Side-chain swaps in a nanobody against a Synechococcus HEPN domain-containing protein

The target is a HEPN domain-containing protein from Synechococcus: MRTLSTTSDKAKLLDKARHFFVQAEARAREGNLQQAAELIVHGLHCEHRAARLGPQVLQLIKSS

The starting binder is a nanobody (VHH) of 122 residues: EVQLLESGGGEVQPGGSLRLSCAASGFTVSDEWMSWYRQAPGKQREWVSTILDNGGTMYAESVKGRFTISRDNAKNTLYLQMSSLRAEDTAVYYCAKVLDDDDDSGENSLSWGQGTLVTVKP

Folding the sequences together gives this model.
């Protein structure tokens, strides 16, 4: 019996990325462009991690 | 355990150059996104630059064209080459890996070393 924990972890990371981007927009509206850029880096990092989870798990499942 | 040790700071005249180093242990630098930050007296910490695990780089607009982030994977060490230094670059410089989640470590959730002081004389 298998769980889809990798799919849940991916969704959590993408949700965290959205949170960082919302914060970045808020900082940019306030004129805090350096802080906004930092938040974008964190959001992109979350997206990078999420991208690494999906295909690697499927490849392991396909192996005999 | 993760440890980061910054070095290479010092006093320099305007227009001068310095290379900062960040020796890392407890993780592999090339597997992570690594950043430099700086904090001037009485100011908030400011993001400076990030190098991605694939080698791509990002820079704050205030340092673009003057600073270069790099790493030496054999030495597990992150670098920041600074040139055309200005008085506003005076700060304590810190390296950090980009965090994935909130840390359990308490108030700051940040894994910082002591930093290395760069002073650009007026």
């Amino acid at each position: 019996m298998r769980t889809l924990s990798t799919t849940s972890d991916k969704a959590k990371l993408l949700d965290k990325a959205r949170h960082f981007f919302v914060q970045a927009e808020a900082r940019a509206r306030e004129g805090n462009l350096q802080q906004a850029a930092e938040l974008i880096v964190h959001g992109l990092h979350c997206e990078h991690r999420a991208a690494r989870l999906g295909p690697q798990v499927l490849q392991l499942i396909k192996s005999s | 355990e993760v440890q980061l040790l910054e070095s290479g700071g010092g006093e320099v005249q305007p227009g001068g150059s310095l290379r900062l180093s960040c020796a890392a242990s407890g993780f592999t630098v090339s597997d992570e996104w690594m950043s430099w930050y700086r904090q001037a007296p009485g100011k908030q910490r400011e993001w400076v630059s990030t190098i991605l695990d694939n080698g791509g780089t990002m820079y704050a607009e205030s340092v673009k064209g003057r600073f270069t982030i790099s790493r030496d994977n054999a030495k597990n060490t992150l670098y920041l080459q600074m040139s055309s230094l200005r008085a506003e670059d005076t700060a304590v410089y810190y390296c950090a890996k980009v965090l994935d989640d909130d840390d359990d470590s308490g108030e700051n959730s940040l894994s910082w070393g002591q930093g290395t002081l760069v002073t650009v004389k007026p």

The site is helical. One stretch of the target contributes D9, K12, L13, K16, H19 and F20. Another, from Q34 to R52, presents the acidic E38, the aliphatic V41 and L44, the histidines H42, H45 and H48, and the basic R49 and R52. Both chains are numbered sequentially, without an antibody numbering scheme.

All structures and binding outcomes described here are computational predictions, not measurements. Each mutant is made from, and compared with, the best design so far, called the template. The first template is the starting nanobody, which cannot be placed on the target with confidence.

The swap T50L, in CDR2, is expected to reduce affinity. It replaces a small hydroxyl-bearing side chain with a larger hydrophobic one, but neither design has a reliable pose, so contacts cannot explain the result.

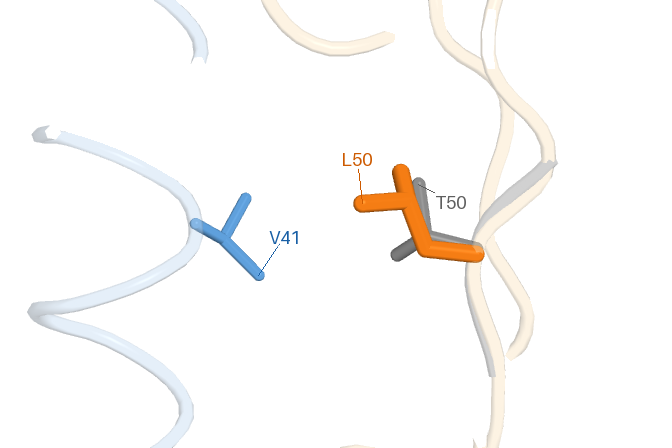
T50L near target V41, with the old binder laid onto the new pose; in close-ups the old side chain is gray, the new one orange and target residues blue. The close-ups each come from a single predicted structure, whose polar contacts are dashed; the text follows the consensus of the predictions, so the two can differ.

With D101A, in CDR3, predicted affinity falls. The loop gives up a carboxylate for a methyl group. The placement of the binder is still uncertain, so no particular lost contact can be blamed.

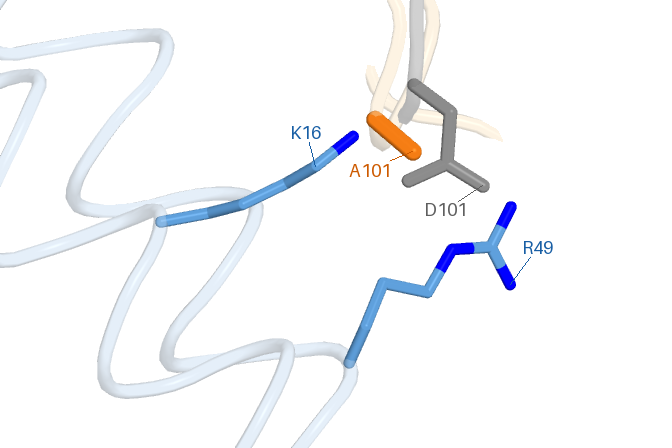
D101A with target K16 and R49.

G106P, also in CDR3, is expected to enhance affinity. The binder now takes a defined pose, with P106 resting against target E38, L39 and H42. Glycine is flexible and has no side chain, so proline plausibly helps both by restraining the loop and by supplying a ring to pack. This mutant becomes the template.

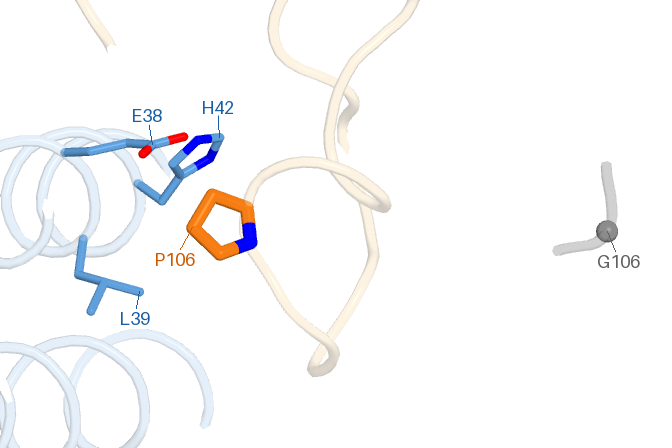
G106P with target E38, L39 and H42, the old binder laid onto the new pose.

Predicted affinity falls sharply for W33Q/D100Y. In the template, W33 of CDR1 lies across target V41, L44, H45 and H48, while D100 of CDR3 forms a salt bridge with target R49. The mutant removes both the indole and the charge and has no dependable pose. Either swap could be responsible.

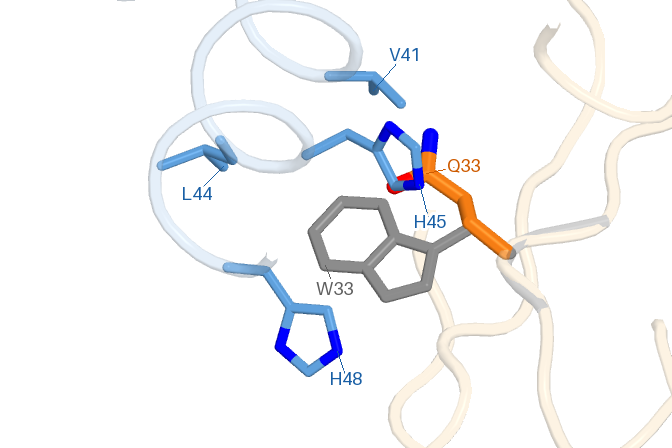
W33Q with target V41, L44, H45 and H48, the mutant laid onto the template's pose.

W33M/T50Y/P106R is expected to reduce affinity greatly. The pose becomes uncertain after changes to W33, P106 and T50, which sat against target V41. Methionine offers less surface than tryptophan, tyrosine may crowd the space that threonine filled, and arginine lacks the rigidity of proline, but these effects cannot be separated.

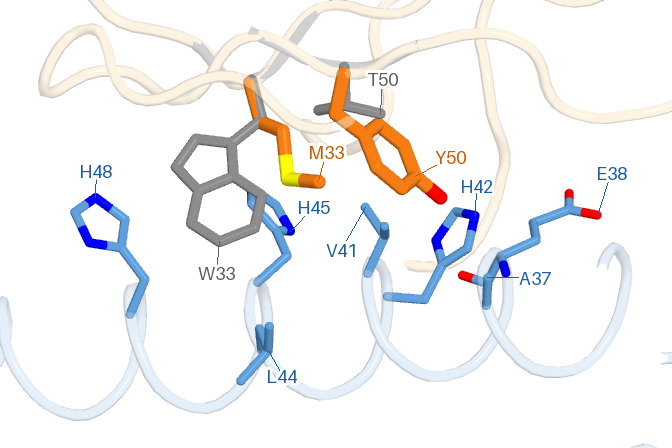
W33M/T50Y laid onto the template's pose, with target residues including E38, V41, H45 and H48.

For M58D/D100Y/L110V, predicted affinity drops steeply. In the template, M58 of CDR2 touches target V41, D100 pairs with target R49, and L110 of CDR3 leans on target H42. A charge beside valine, a missing ion pair and a shorter side chain could each help explain why the mutant no longer docks convincingly.

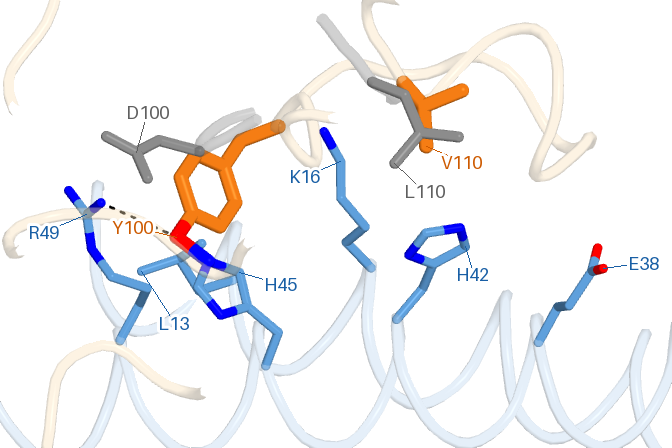
D100Y/L110V with target residues including H42, H45 and R49.

W33P/L99G/D103Y brings a large fall in predicted affinity, and no clear pose remains. L99 only grazed target H45 and R49, and D103 only grazed target K16, whereas W33 packed broadly. Losing the tryptophan is therefore a likely cause, although proline and glycine may also alter the backbone.

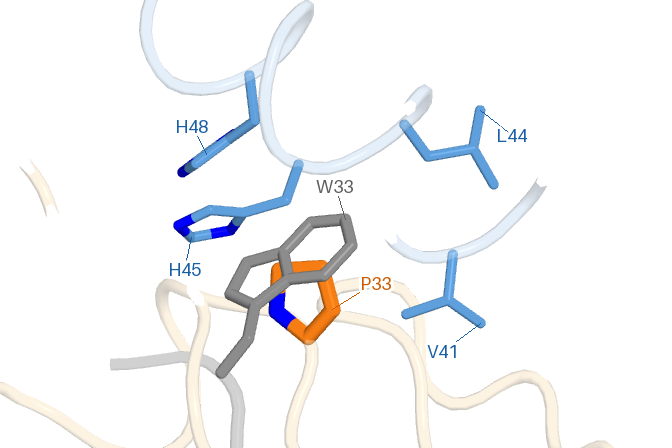
W33P with target V41, L44, H45 and H48.

N54D/P106L/L110F is expected to reduce affinity. N54, in CDR2, had no persistent target contact, while P106 and L110 both met target H42. The mutant cannot be placed reliably. Leucine may fail to hold the loop as proline does, though that swap is not tested alone.

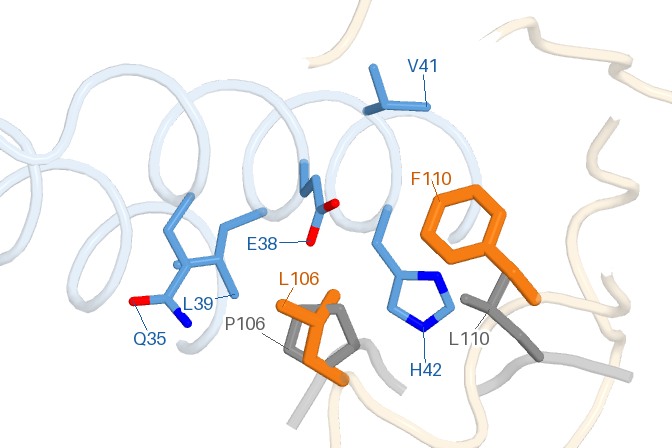
P106L/L110F with target Q35, E38, L39, V41 and H42.

Predicted affinity falls with P106D/L110G, and the binding mode is unresolved. The swaps remove nonpolar side chains that lay against target H42. They also put a carboxylate where proline met target E38, which could add charge repulsion to a looser loop.

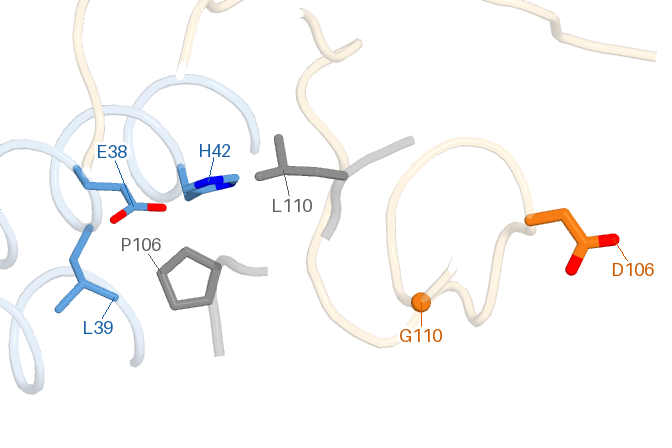
P106D/L110G with target E38, L39 and H42, the mutant laid onto the template's pose.

D100W/P106K/S109Y is expected to reduce affinity markedly. It gives up the acid that paired with target R49 along with the proline, and puts a large ring where S109 brushed target F20 and H42. With no trustworthy pose for the mutant, the share of each swap is unknown.

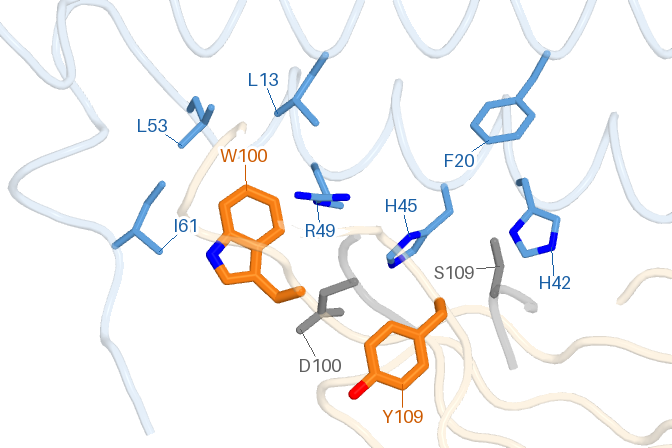
D100W/S109Y with target residues including F20, H42, H45 and R49.

With V98Y/D101N, predicted affinity rises sharply. V98, in CDR3, reached only target H45, whereas Y98 spans target V41, H42 and H45. D101 made glancing contact with target K16 and R49, whereas N101 engages both through backbone hydrogen bonds. The larger ring probably fills space that valine left open, and the neutral amide may let the loop settle differently. Both swaps pass into the template, and neither can take sole credit.

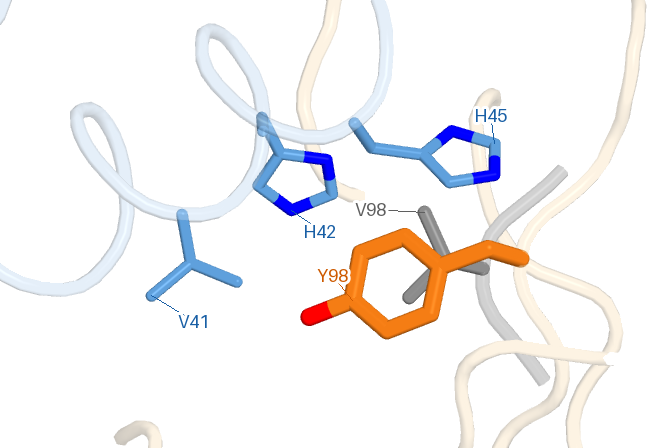
V98Y with target V41, H42 and H45.

L110S is expected to reduce affinity severely. Leucine packed against target H42, and with a small polar serine in its place the whole pose becomes uncertain. Because the swap is made alone, it suggests that the interface depends on nonpolar cover for this histidine.

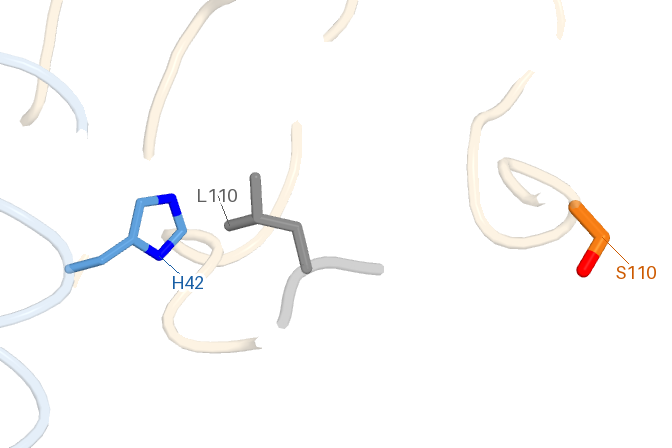
L110S with target H42, the mutant laid onto the template's pose.

Predicted affinity falls a long way with W33L. Leucine keeps contact with target L44, H45 and H48 but no longer reaches V41. Binder D31 and D53 gain contacts with target H48, and binder E32 pairs with target R52. Meanwhile, framework Y37 loses its packing against target E38 and its hydrogen bond to target H42, and framework S62 loses its bond to target Q34. The binder appears to shift without the broad indole, and the new contacts do not compensate.

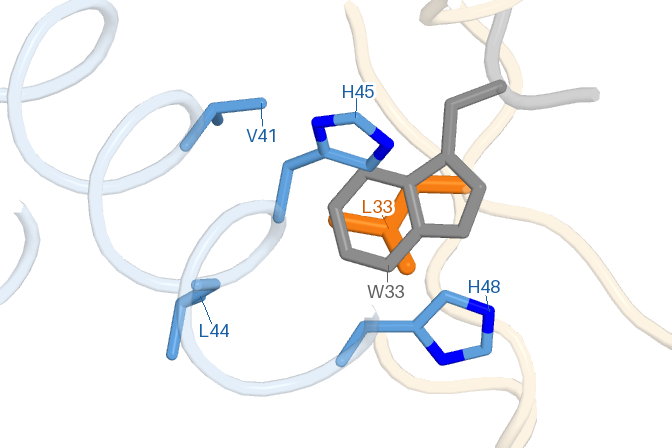
W33L with target V41, L44, H45 and H48.

M58Y/D100S/D103Y lowers predicted affinity. Y58 still meets target V41, and Y103 keeps the backbone hydrogen bond that D103 makes to target K16 in this template. S100 stays against target R49 but cannot form the salt bridge. Elsewhere, framework W47 parts from target V41, and binder N101 loses its bond to target K16. The missing charge and these indirect losses may all contribute.

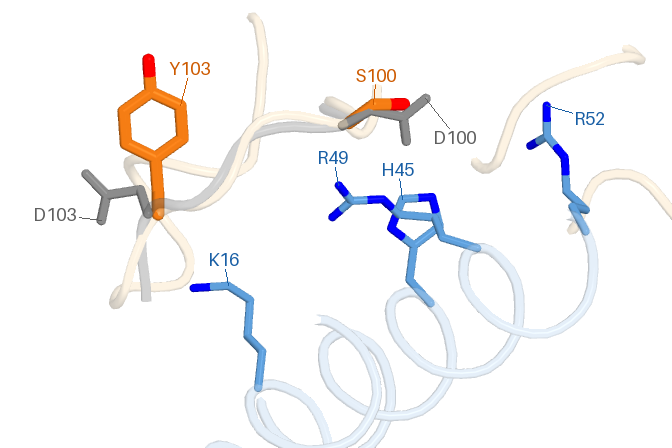
D100S/D103Y with target K16, H45, R49 and R52.

L99G/N101D/L110V is expected to reduce affinity substantially. G99, like the leucine before it, only skims target H45 and R49. D101 keeps the backbone hydrogen bond to target R49 but not the one to K16, and the shorter V110 hardly reaches target H42. The result fits a preference for asparagine at 101 and a larger side chain at 110, without isolating either.

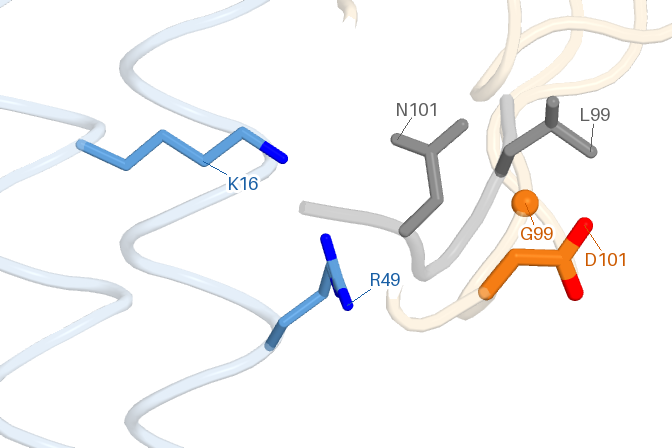
L99G/N101D with target K16 and R49.

For Y98R, predicted affinity falls steeply. Arginine still lies against target H42 and H45 and adds a hydrogen bond to H42, but it misses target V41, and binder Y37 loses its own bond to H42. A flexible cation seems a poor substitute for an aromatic ring among these histidines.

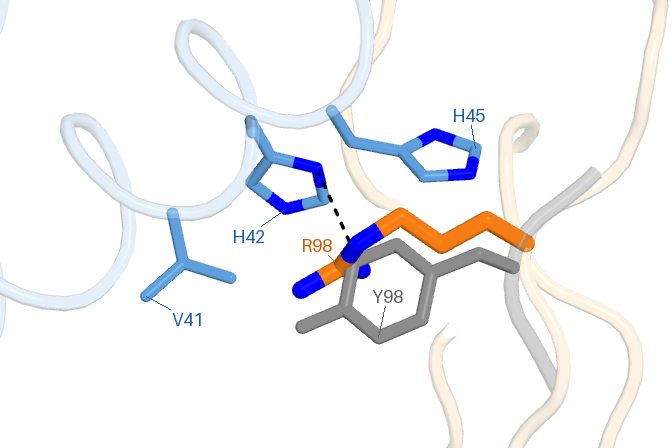
Y98R with target V41, H42 and H45.

Y98D/L99Y/D102S is expected to reduce affinity greatly, and it leaves no well-defined pose. L99 and D102 had only marginal contacts, the latter with target K16. Replacing the ring that covered target V41, H42 and H45 with a short acid is the likeliest cause, although the other swaps may add to it.

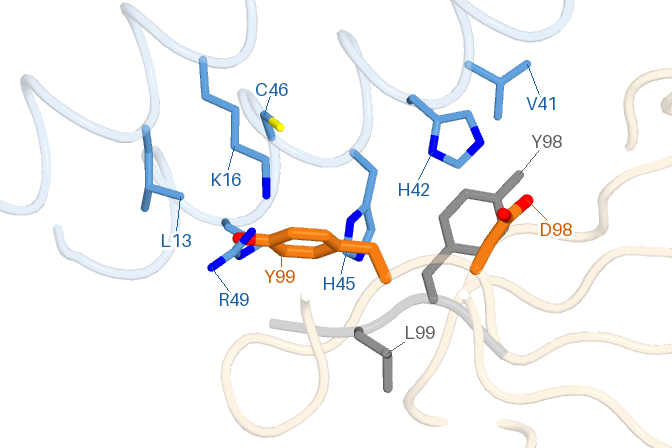
Y98D/L99Y laid onto the template's pose, with target residues including V41, H42, H45 and R49.

With D100E/D103L/L110F, predicted affinity rises. The longer E100 moves its salt bridge from target R49 to R52, while staying against R49 and adding a backbone hydrogen bond to it. L103 trades a backbone bond to target K16 for packing against target D9, K12 and L13, and binder D102 now holds K16 by a backbone bond and a salt bridge. F110 covers target H42, as leucine did. Binder Y98 gains a hydrogen bond to H42 but leaves target V41, while binder Y37 and D53 lose their bonds to target H42 and H48, respectively. The acid's longer reach and the added nonpolar packing plausibly outweigh these losses. All three swaps are kept, though their separate effects are unknown.

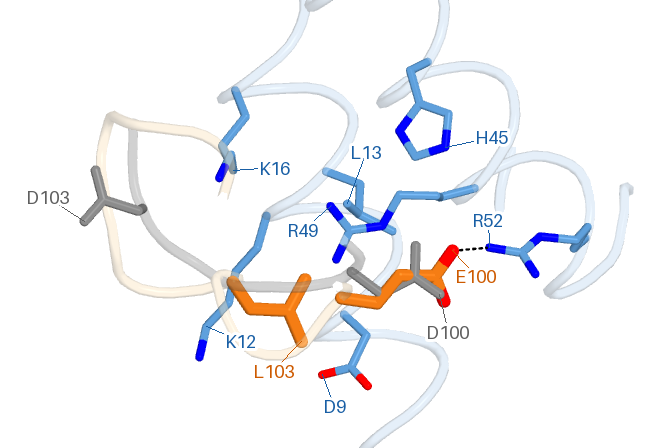
D100E/D103L with target D9, K12, L13, K16, H45, R49 and R52.

The best design overall is thus V98Y/D100E/D101N/D103L/G106P/L110F, with all its swaps in CDR3. Its interface is confidently modelled, and its predicted affinity is far above that of the starting nanobody.

Its sequence is: EVQLLESGGGEVQPGGSLRLSCAASGFTVSDEWMSWYRQAPGKQREWVSTILDNGGTMYAESVKGRFTISRDNAKNTLYLQMSSLRAEDTAVYYCAKYLENDLDSPENSFSWGQGTLVTVKP

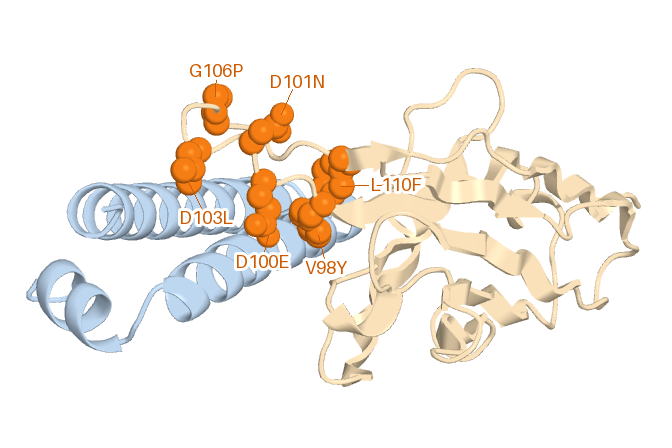
The whole final complex, with the target pale blue, the binder pale orange and the side chains that differ from the start as orange spheres.

The predictions favor a binder that covers target V41, L44 and the neighboring histidines with broad, uncharged side chains. Single swaps give the clearest evidence: tryptophan at binder position 33, tyrosine at 98, a large hydrophobic residue at 110 (leucine, or phenylalanine as in the best design) and proline at 106, which probably shapes the loop. Binder W47, T50 and M58 complete the packing around target V41, while framework Y37 and E46 form hydrogen bonds to target E38 and Q34, respectively.

Toward target K12, K16, R49 and R52, the predictions favor a CDR3 that offers acids and backbone hydrogen bonds. In the best design, E100, D102 and D104 supply the salt bridges, with asparagine at 101 and leucine at 103 beside target L13. These preferences rest on combined swaps and modelled contacts, so they are less certain. The changes to avoid are shrinking W33, putting a charge at 98, shortening the side chain at 110 and, judging from combined swaps, replacing P106 or removing the acid at 100.